# Fitting a minibinder to NADH-quinone oxidoreductase subunit E

How can a helical protein grip a surface where greasy side chains, aromatic rings and polar loop backbone lie side by side? Covering nonpolar groups is generally favorable, but any polar group buried along with them needs a partner to replace the water it loses. That is the problem posed by this site on NADH-quinone oxidoreductase subunit E from Pseudomonadota.

Target sequence: MTESTTTQTVQTIIAELKDKQGALLPILHSIQDALGYIPADSVPAIAQELNLSRAEVHGVISFYHYFRDTPAGKHTVHLCRAESCQSMGSNALEAHVKAKLGIDYHETTADGQFSLEPVYCLGNCACSPAMQIDEEIYGRVSAESFDDIINDLGADA

Starting sequence of the 88-residue minibinder: SLELFKALFDRALQELDVDRMTRIMLRAKALAARDPRYARMVEGMRQIAQMLMYEYAESGGSEEYLRRFARENRAELMRILEREIARQ

Predicted structure:
């Protein structure tokens, strides 16, 4: 007779949003905002309430790489991949970040501390190369300053 | 054709009709096995969709903000699609 808080959260979100035009993405966003990921067992309920196939719901989740099927790490590193940032040397920073963390985009470090995700802004970053970790924005990030930031965040584990 | 998919996606983006955008992307993906230009188009659509989701999340889930963002930046967003299709 145990009812999961996760199940209640999902059902509440679906009930509140299912009548909106284009409700699938708002529902998925709200679920991920509340739970940190999209539980696989929520897909049948979403599909049923929106009159979509499970394959269509899975297709959206997998196509929009924003959505996660597992909880994110304690911290999420967002690297700007905009064209203006790439021309300012963010490709070298990207290579360093992947090597330092030992992961690629959409992956989480084995110790659960860091996830790595791309972000695509429209080129108004004045502080390239830029990254955002959680809610903090860092500009003119170097390999050395990235290592310092990660070491500080990891030490607070 | 590629031009038809582009026009349909552009119209769906202009209205921020997410369900239609998704169906267009999935149909283009089904053609990608036969024609690499559709694979490139799908990649462009995916980049646009990810930008929209990020803006939506950063706004705290504001549909009004996202509609304005998409409307004001539509030409730049569609340029991403054109650039991906044109890649060799």
């Amino acid at each position: 007779m145990t009812e999961s808080t996760t199940t209640q959260t999902v059902q509440t979100i679906i009930a509140e949003l299912k009548d909106k035009q284009g409700a699938l993405l708002p529902i998925l966003h709200s679920i991920q905002d509340a739970l940190g990921y999209i539980p696989a067992d929520s897909v049948p309920a979403i599909a049923q309430e929106l009159n979509l196939s499970r394959a269509e719901v899975h297709g959206v989740i997998s196509f929009y790489h924003y959505f996660r099927d597992t909880p994110a790490g304690k911290h999420t590193v967002h690297l700007c991949r905009a064209e203006s940032c790439q021309s300012m040397g963010s490709n070298a920073l990207e290579a360093h970040v992947k090597a330092k963390l030992g992961i690629d985009y959409h992956e989480t470090t084995a110790d659960g501390q860091f996830s790595l995700e791309p972000v695509y802004c429209l080129g108004n970053c004045a502080c390239s190369p830029a990254m955002q970790i959680d809610e903090e924005i860092y500009g003119r990030v170097s390999a050395e300053s990235f290592d310092d930031i990660i070491n500080d965040l990891g030490a607070d584990a | 054709s590629l031009e038809l998919f582009k026009a349909l996606f552009d119209r769906a983006l202009q209205e921020l009709d997410v369900d239609r955008m998704t169906r267009i992307m999935l149909r283009a993906k089904a053609l990608a096995a036969r024609d690499p230009r559709y694979a490139r188009m799908v990649e462009g659509m995916r980049q646009i969709a990810q930008m929209l989701m990020y803006e939506y999340a950063e706004s705290g889930g504001s549909e009004e903000y996202l509609r304005r963002f998409a409307r004001e930046n539509r030409a730049e967003l569609m340029r991403i699609l054109e650039r991906e299709i044109a890649r060799q």

All structures and outcomes here are inferred from computer predictions of the interface, and none is measured. Each mutant is made from the working design, the best sequence so far, and compared with it. Replacements are always in the binder. The starting design has no reliably predicted position on the target.

## Helix 3 and its surroundings

What do Met53Ile and Arg83His do together? These positions lie in helices 3 and 4, and neither has assignable contacts. Predicted binding is essentially unchanged. The mutant also lacks a reliable placement, so it says little about either position, and the starting sequence remains the working design.

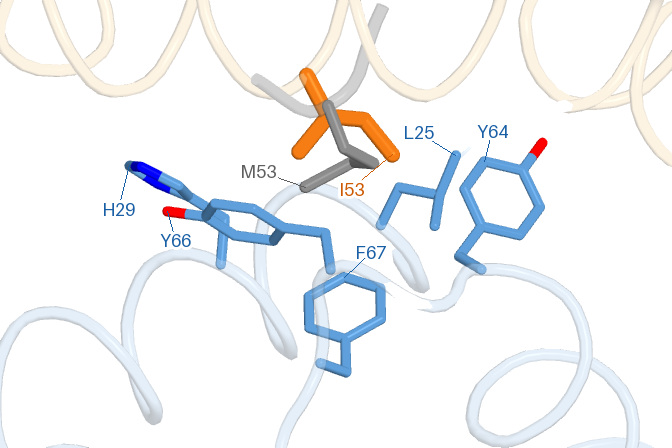
Met53Ile near target Leu25, His29, Tyr64, Tyr66 and Phe67, with the old side chain gray, the new one orange and target residues blue. In every panel, a dashed line is a polar contact in that particular model; the text follows the consensus of the predictions, so the two can differ.

How does the binder respond to Gln50Asp with Tyr54Phe? Both sit in helix 3, again without known contacts. The result is a large predicted gain, and this mutant becomes the working design. The binder now settles into place: Asp50 hydrogen bonds to the backbone of target His65 and Tyr66, while Phe54 rests against target His78 and Val119. A carboxylate suits exposed backbone NH groups, and a ring without a hydroxyl is easier to bury. Either replacement, or both, could be responsible.

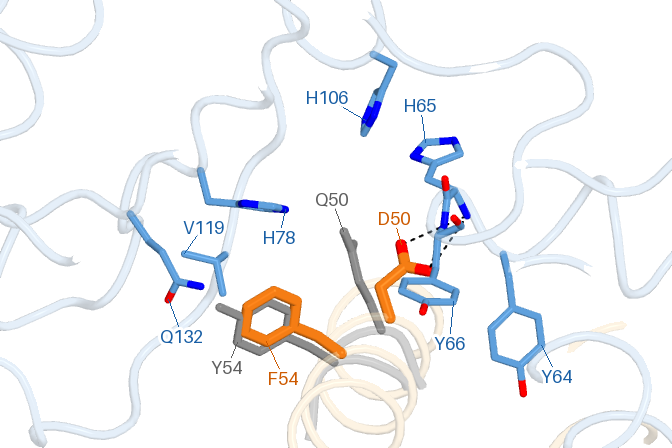
Gln50Asp and Tyr54Phe, with target residues including His65, Tyr66, His78 and Val119.

What follows from Asp50Thr with Met51Ala? Asp50 bonds to the target's loop backbone, and its helix 3 neighbor Met51 lies against target Tyr120 and Leu122. This mutant is a far poorer predicted binder and is dropped. It has no dependable placement, perhaps because it gives up a charged hydrogen bond acceptor and a long nonpolar side chain at once.

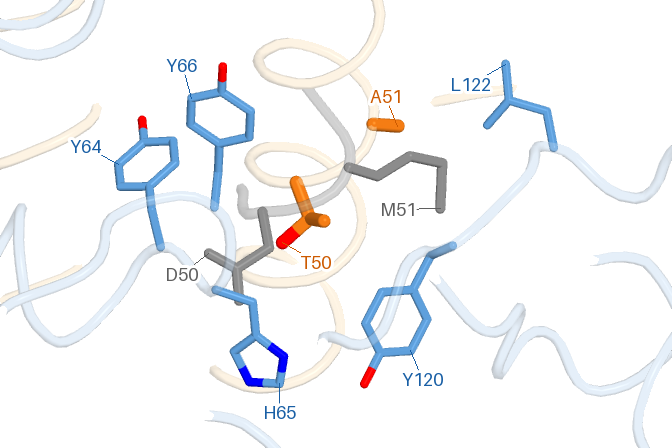
Asp50Thr and Met51Ala beside target Tyr64, His65, Tyr66, Tyr120 and Leu122.

What is the effect of Gly61Leu? This glycine, in the loop after helix 3, only grazes target His29. The replacement is predicted to weaken binding, so glycine stays. Leucine does lean on His29, but binder Phe54 loses touch with target His78. The added bulk, or the loss of glycine's backbone freedom, may nudge the helix out of its seat.

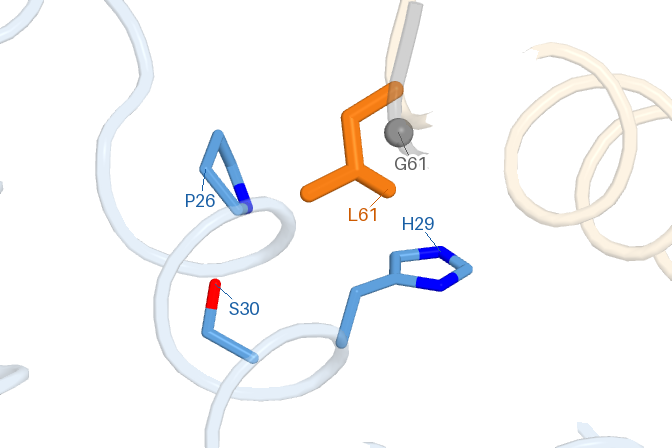
Gly61Leu near target Pro26, His29 and Ser30.

How do Met51Leu and Phe54Asn fare? Met51 covers target Tyr120 and Leu122, and Phe54 covers target His78 and Val119. Predicted binding is sharply reduced, and neither replacement is kept. The binder again has no settled position. Small, polar asparagine is probably a poor substitute for a ring on this patch, though branched leucine may also fit less well than flexible methionine.

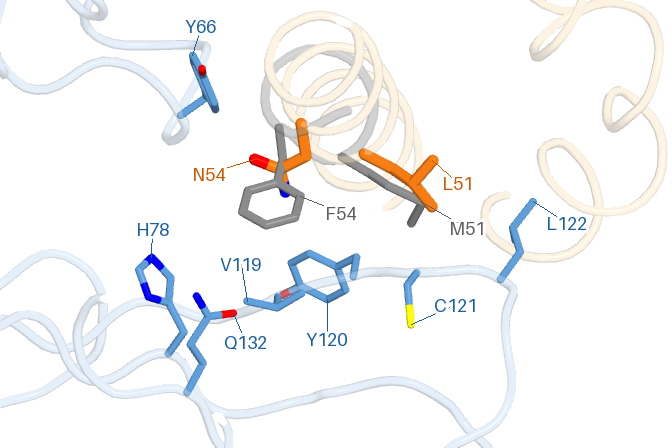
Met51Leu and Phe54Asn, with target residues including His78, Val119, Tyr120 and Leu122.

What happens with Glu55Lys and Tyr56Trp? In helix 3, Glu55 has no lasting target contact, while Tyr56 lies against target Pro26 and His29. The pair is predicted to strengthen binding and enters the working design. Lys55 only brushes target Cys121, and Trp56 takes over the tyrosine's partners. The backbone of binder Met53 and Ala57 now hydrogen bonds to His29, although Met53 leaves target Leu25 and Phe67. The broader ring may seat the helix better against His29, but the charge reversal could contribute too.

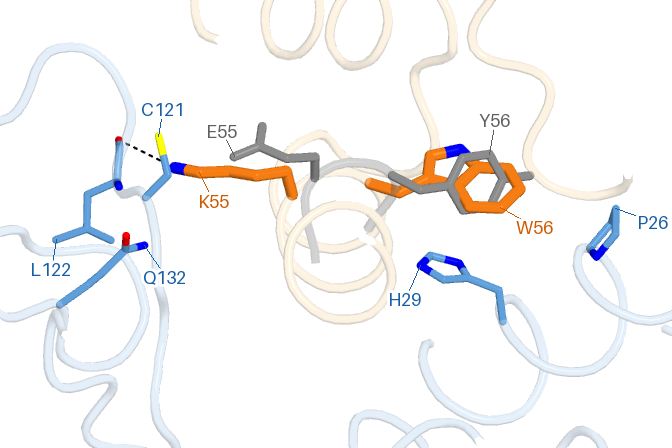
Glu55Lys and Tyr56Trp with target Pro26, His29, Cys121, Leu122 and Gln132.

What comes of Asp50Asn with Ala57Leu? Asp50 bonds to the backbone of target His65 and Tyr66, and the backbone of Ala57, farther along helix 3, bonds to target His29. The outcome is a predicted loss, and the mutant is set aside. Asn50 bonds to the backbone of target Phe63 and His65 instead. Leu57 presses against His29 and Tyr66 without the former hydrogen bond, and binder Thr22 loses its bond to target Tyr64. Both the altered loop bonding and the extra bulk are plausible causes.

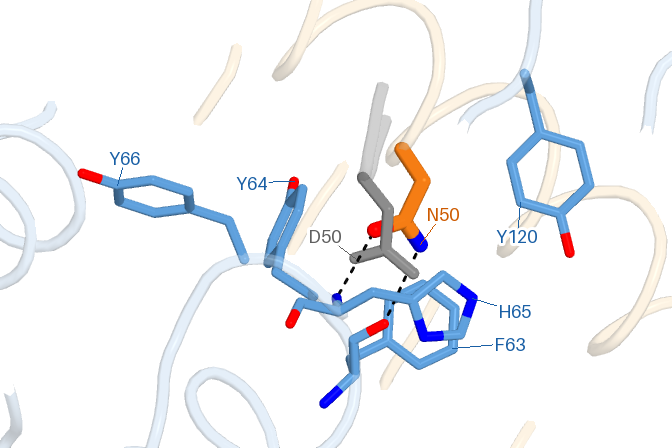
Asp50Asn with target Phe63, Tyr64, His65, Tyr66 and Tyr120.

## Helices 2 and 3 around target Phe63 and Tyr64

What does Ala49Leu do? The methyl group of this helix 3 alanine sits against target Tyr64. Predicted binding falls steeply, so alanine is retained. No reliable complex emerges, and because this is a lone replacement, the likely explanation is that the space beside Tyr64 is too tight for leucine.

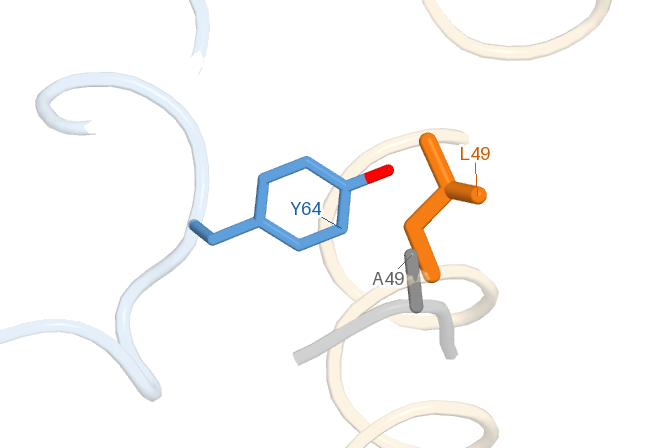
Ala49Leu next to target Tyr64.

How does the design take Thr22Leu with Glu58Ser? Thr22, in helix 2, both touches and hydrogen bonds to target Tyr64, whereas Glu58, in helix 3, just skims target Gln132. The mutant is a much poorer predicted binder and goes no further. The binder shifts, Leu22 meets target Val60, and helix 2 loses several contacts with target Phe63 and Tyr64. Ser58 is as peripheral as the glutamate was, so suspicion falls on losing threonine's hydroxyl and compact shape, though that replacement is not isolated.

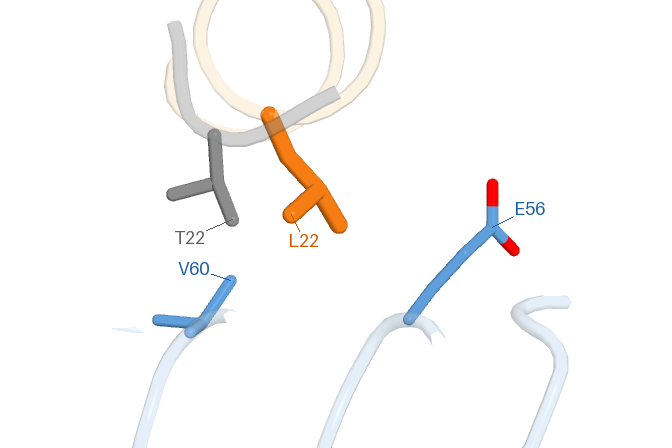
Thr22Leu near target Glu56 and Val60, with the old binder laid onto the new pose.

What is the result of Met25Gly? This helix 2 methionine lies across target Phe63 and Tyr64. Predicted binding is improved, and Gly25 joins the working design. Glycine hardly reaches Phe63, and binder Lys29 and Val42 lose contact with that ring. However, binder Leu26 now meets target Gly59, and binder Arg46 hydrogen bonds to the Phe63 backbone. Glycine usually destabilizes helices, but removing the side chain here may let the two surfaces settle together more comfortably.

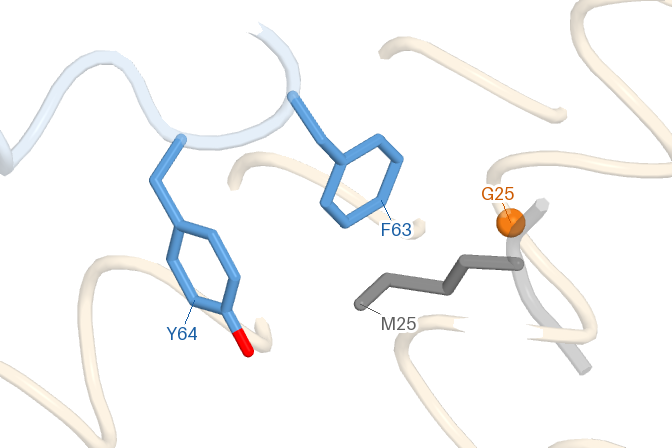
Met25Gly beside target Phe63 and Tyr64.

## The face toward target His29 and the Tyr64 loop

How does Met53Tyr turn out? In helix 3, Met53 nestles against target Tyr64 and Tyr66 while its backbone bonds to target His29. A large predicted loss follows, and methionine stays. Tyr53 bonds to His29 and touches it along with target Tyr64, Tyr66 and Phe67. Yet binder Asp50 trades its bond to the Tyr66 backbone for an added one to target His65, and binder Val18 leaves target Leu25. The rigid ring seems to make its own contacts at its neighbors' expense.

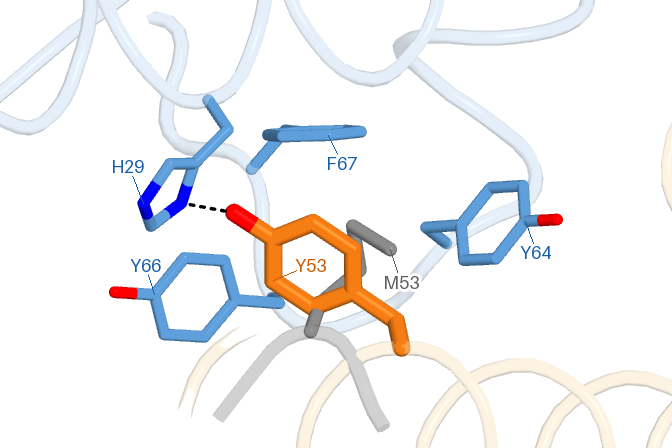
Met53Tyr among target His29, Tyr64, Tyr66 and Phe67.

What do Lys29Asp and Trp56Gln bring? Binder Lys29, in helix 2, only glances off target Ser62, while Trp56 now spans target Leu25, Pro26 and His29. The pair is predicted to weaken binding and is discarded. Asp29 finds no consistent partner. Gln56 hydrogen bonds to His29 but leaves Leu25 and Pro26, and binder Ala57 loses its backbone bond to His29. The new polar contact may not repay the lost nonpolar cover, although the charge reversal could also matter.

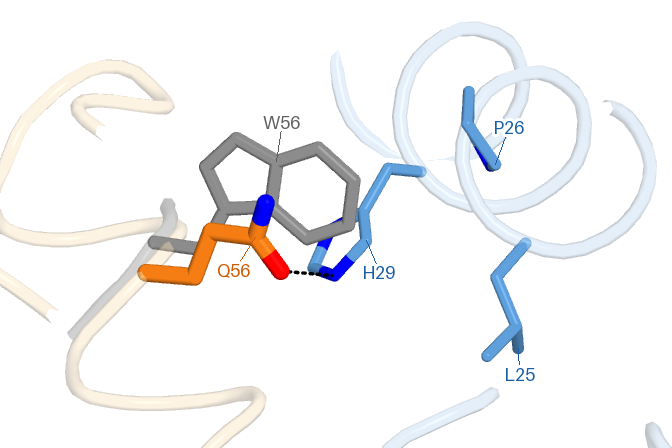
Trp56Gln with target Leu25, Pro26 and His29.

What happens with Asp50Leu alone? Asp50 touches target His65 and Tyr66 and bonds to their backbone. This mutant is a poorer predicted binder, so aspartate remains. Leu50 rests on target Tyr64 and Tyr66, but its side chain cannot hydrogen bond. The binder slides, and its Met53 loses the backbone bond to target His29. This suggests that the polar bonds from position 50 help hold the helix in register.

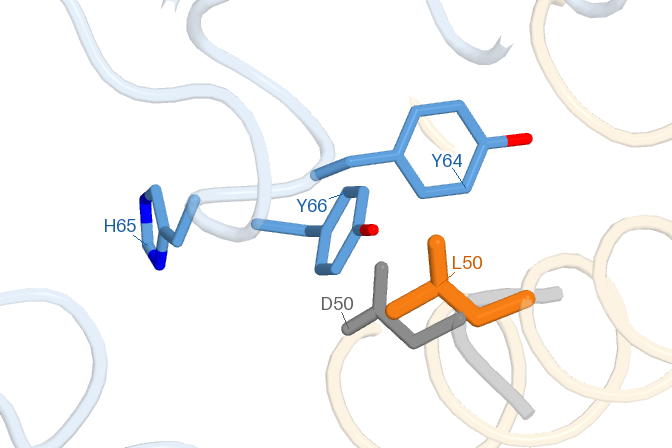
Asp50Leu beside target Tyr64, His65 and Tyr66.

What is the effect of Arg46Asn with Trp56Tyr? Arg46, in helix 3, lies along target Phe63 and His65 and bonds to the Phe63 backbone. Trp56 covers target Leu25, Pro26 and His29. Predicted binding is reduced, and the working design stands. Asn46 keeps the hydrogen bond but no longer lies against Phe63. Tyr56 touches only His29, and binder Met53 and Ala57 both lose their backbone bonds to it. Each smaller side chain covers less of the target, so either may contribute.

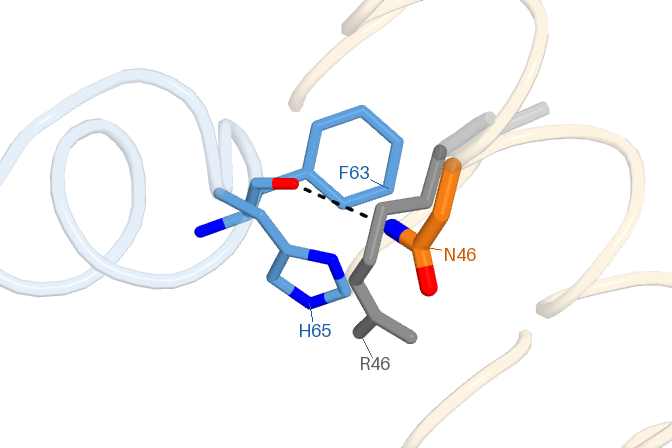
Arg46Asn near target Phe63 and His65.

How do Lys55Phe and Trp56Leu compare? Lys55 has no persistent partner, while its neighbor Trp56 reaches target Leu25, Pro26 and His29. The result is a predicted loss, and both are left behind. Phe55 finds target Val119, but Leu56 keeps only His29. Nonpolar character alone may not suffice at position 56, where leucine lacks tryptophan's breadth, though the phenylalanine's own effect is unknown.

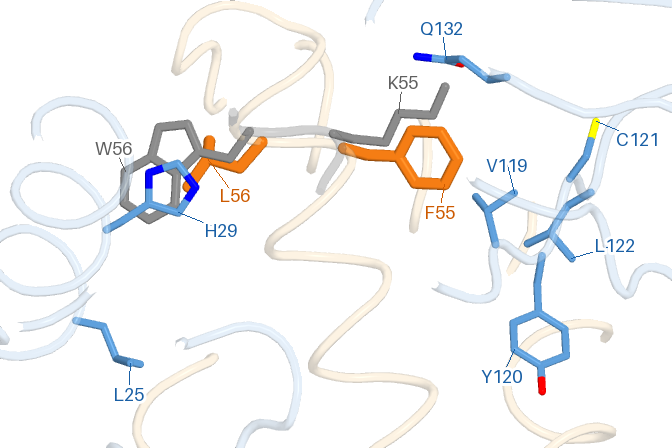
Lys55Phe and Trp56Leu, with target residues including Leu25, His29 and Val119.

What follows from Asp19Ile and Thr22Val in helix 2? Asp19 lightly touches target Gly22 and Leu25. Binder Thr22 sits against target Val60, Phe63 and Tyr64 and bonds to the tyrosine. Predicted binding is greatly reduced, and the mutant is not kept. Ile19 meets target Leu52. Val22 retains threonine's neighbors and adds target Gly59, but it cannot make the hydrogen bond, and binder Leu26 loses Gly59 and Phe63. Since valine resembles threonine in shape, the missing hydroxyl is a likely cause, as with Leu22. Ile19 may share the blame.

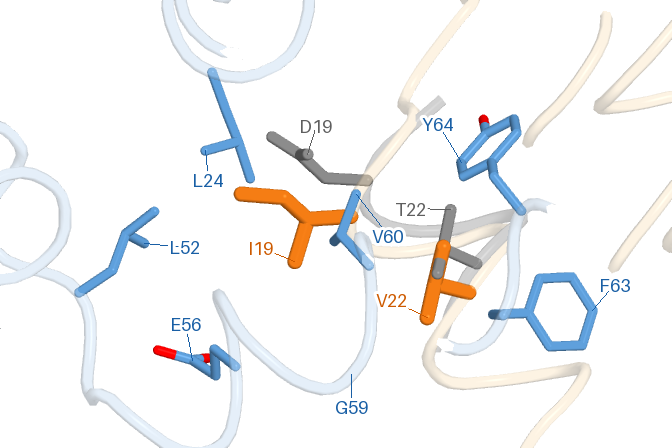
Asp19Ile and Thr22Val, with the old binder laid onto the new pose and target residues including Leu52, Val60, Phe63 and Tyr64.

What do Asp50Glu and Trp56Tyr do together? Asp50 bonds to the backbone of target His65 and Tyr66, and Trp56 lies over target Leu25, Pro26 and His29. The mutant is a poorer predicted binder and is passed over. Glu50 preserves both backbone bonds, but Tyr56 misses Leu25. Binder Arg46 switches its bond from the target's Phe63 backbone to His65, and the backbone bonds from binder Met53 and Ala57 to His29 disappear. Those two also vanish in the other Trp56Tyr mutant, which implicates tyrosine without clearing the longer glutamate.

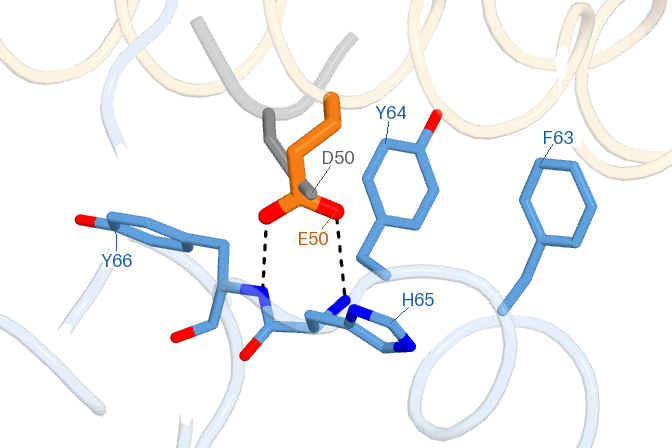
Asp50Glu with target Phe63, Tyr64, His65 and Tyr66.

## The whole interface

The best design overall carries Met25Gly, Gln50Asp, Tyr54Phe, Glu55Lys and Tyr56Trp. It is a far better predicted binder than the start, with a confidently modelled interface.

Final sequence: SLELFKALFDRALQELDVDRMTRIGLRAKALAARDPRYARMVEGMRQIADMLMFKWAESGGSEEYLRRFARENRAELMRILEREIARQ

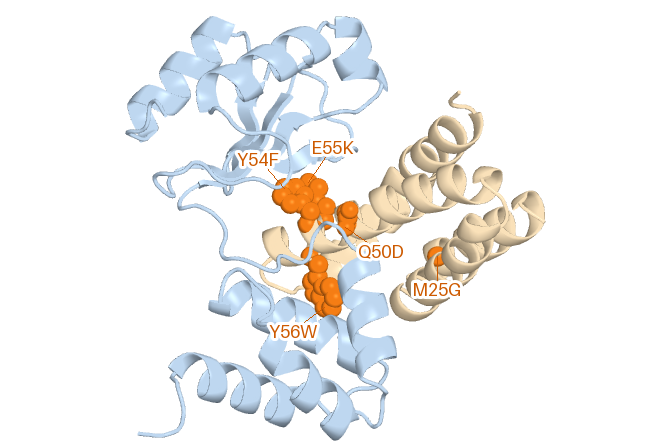
The final complex, with the target pale blue, the binder pale orange and side chains that differ from the start as orange spheres.

The predictions favor a binder whose helix 3 combines a polar anchor with nonpolar cover. Aspartate at position 50 bonds to the backbone of target His65 and Tyr66, supported by binder Arg46 at the target's Phe63 backbone. Methionine at 51 covers target Tyr120 and Leu122, phenylalanine at 54 meets target His78 and Val119, and flexible methionine at 53 fits against target Tyr64 and Tyr66. Broad tryptophan at 56 spans target Leu25, Pro26 and His29, while the binder backbone at 53 and 57 bonds to that histidine.

In helix 2, they favor threonine at 22, bonded to target Tyr64, and glycine over methionine at 25, with binder Leu26 against target Gly59, Val60 and Phe63. Binder Lys55 is carried along without a clear role at the interface.

The predictions disfavor leucine's bulk at binder positions 49 and 61, tyrosine at 53 and a nonpolar side chain at 50. With less certainty, because the evidence comes from paired replacements, they also disfavor removing the hydroxyl at 22 or shrinking positions 51, 54 and 56. Above all, they argue against adding a contact that displaces the hydrogen bonds already holding the helices in place.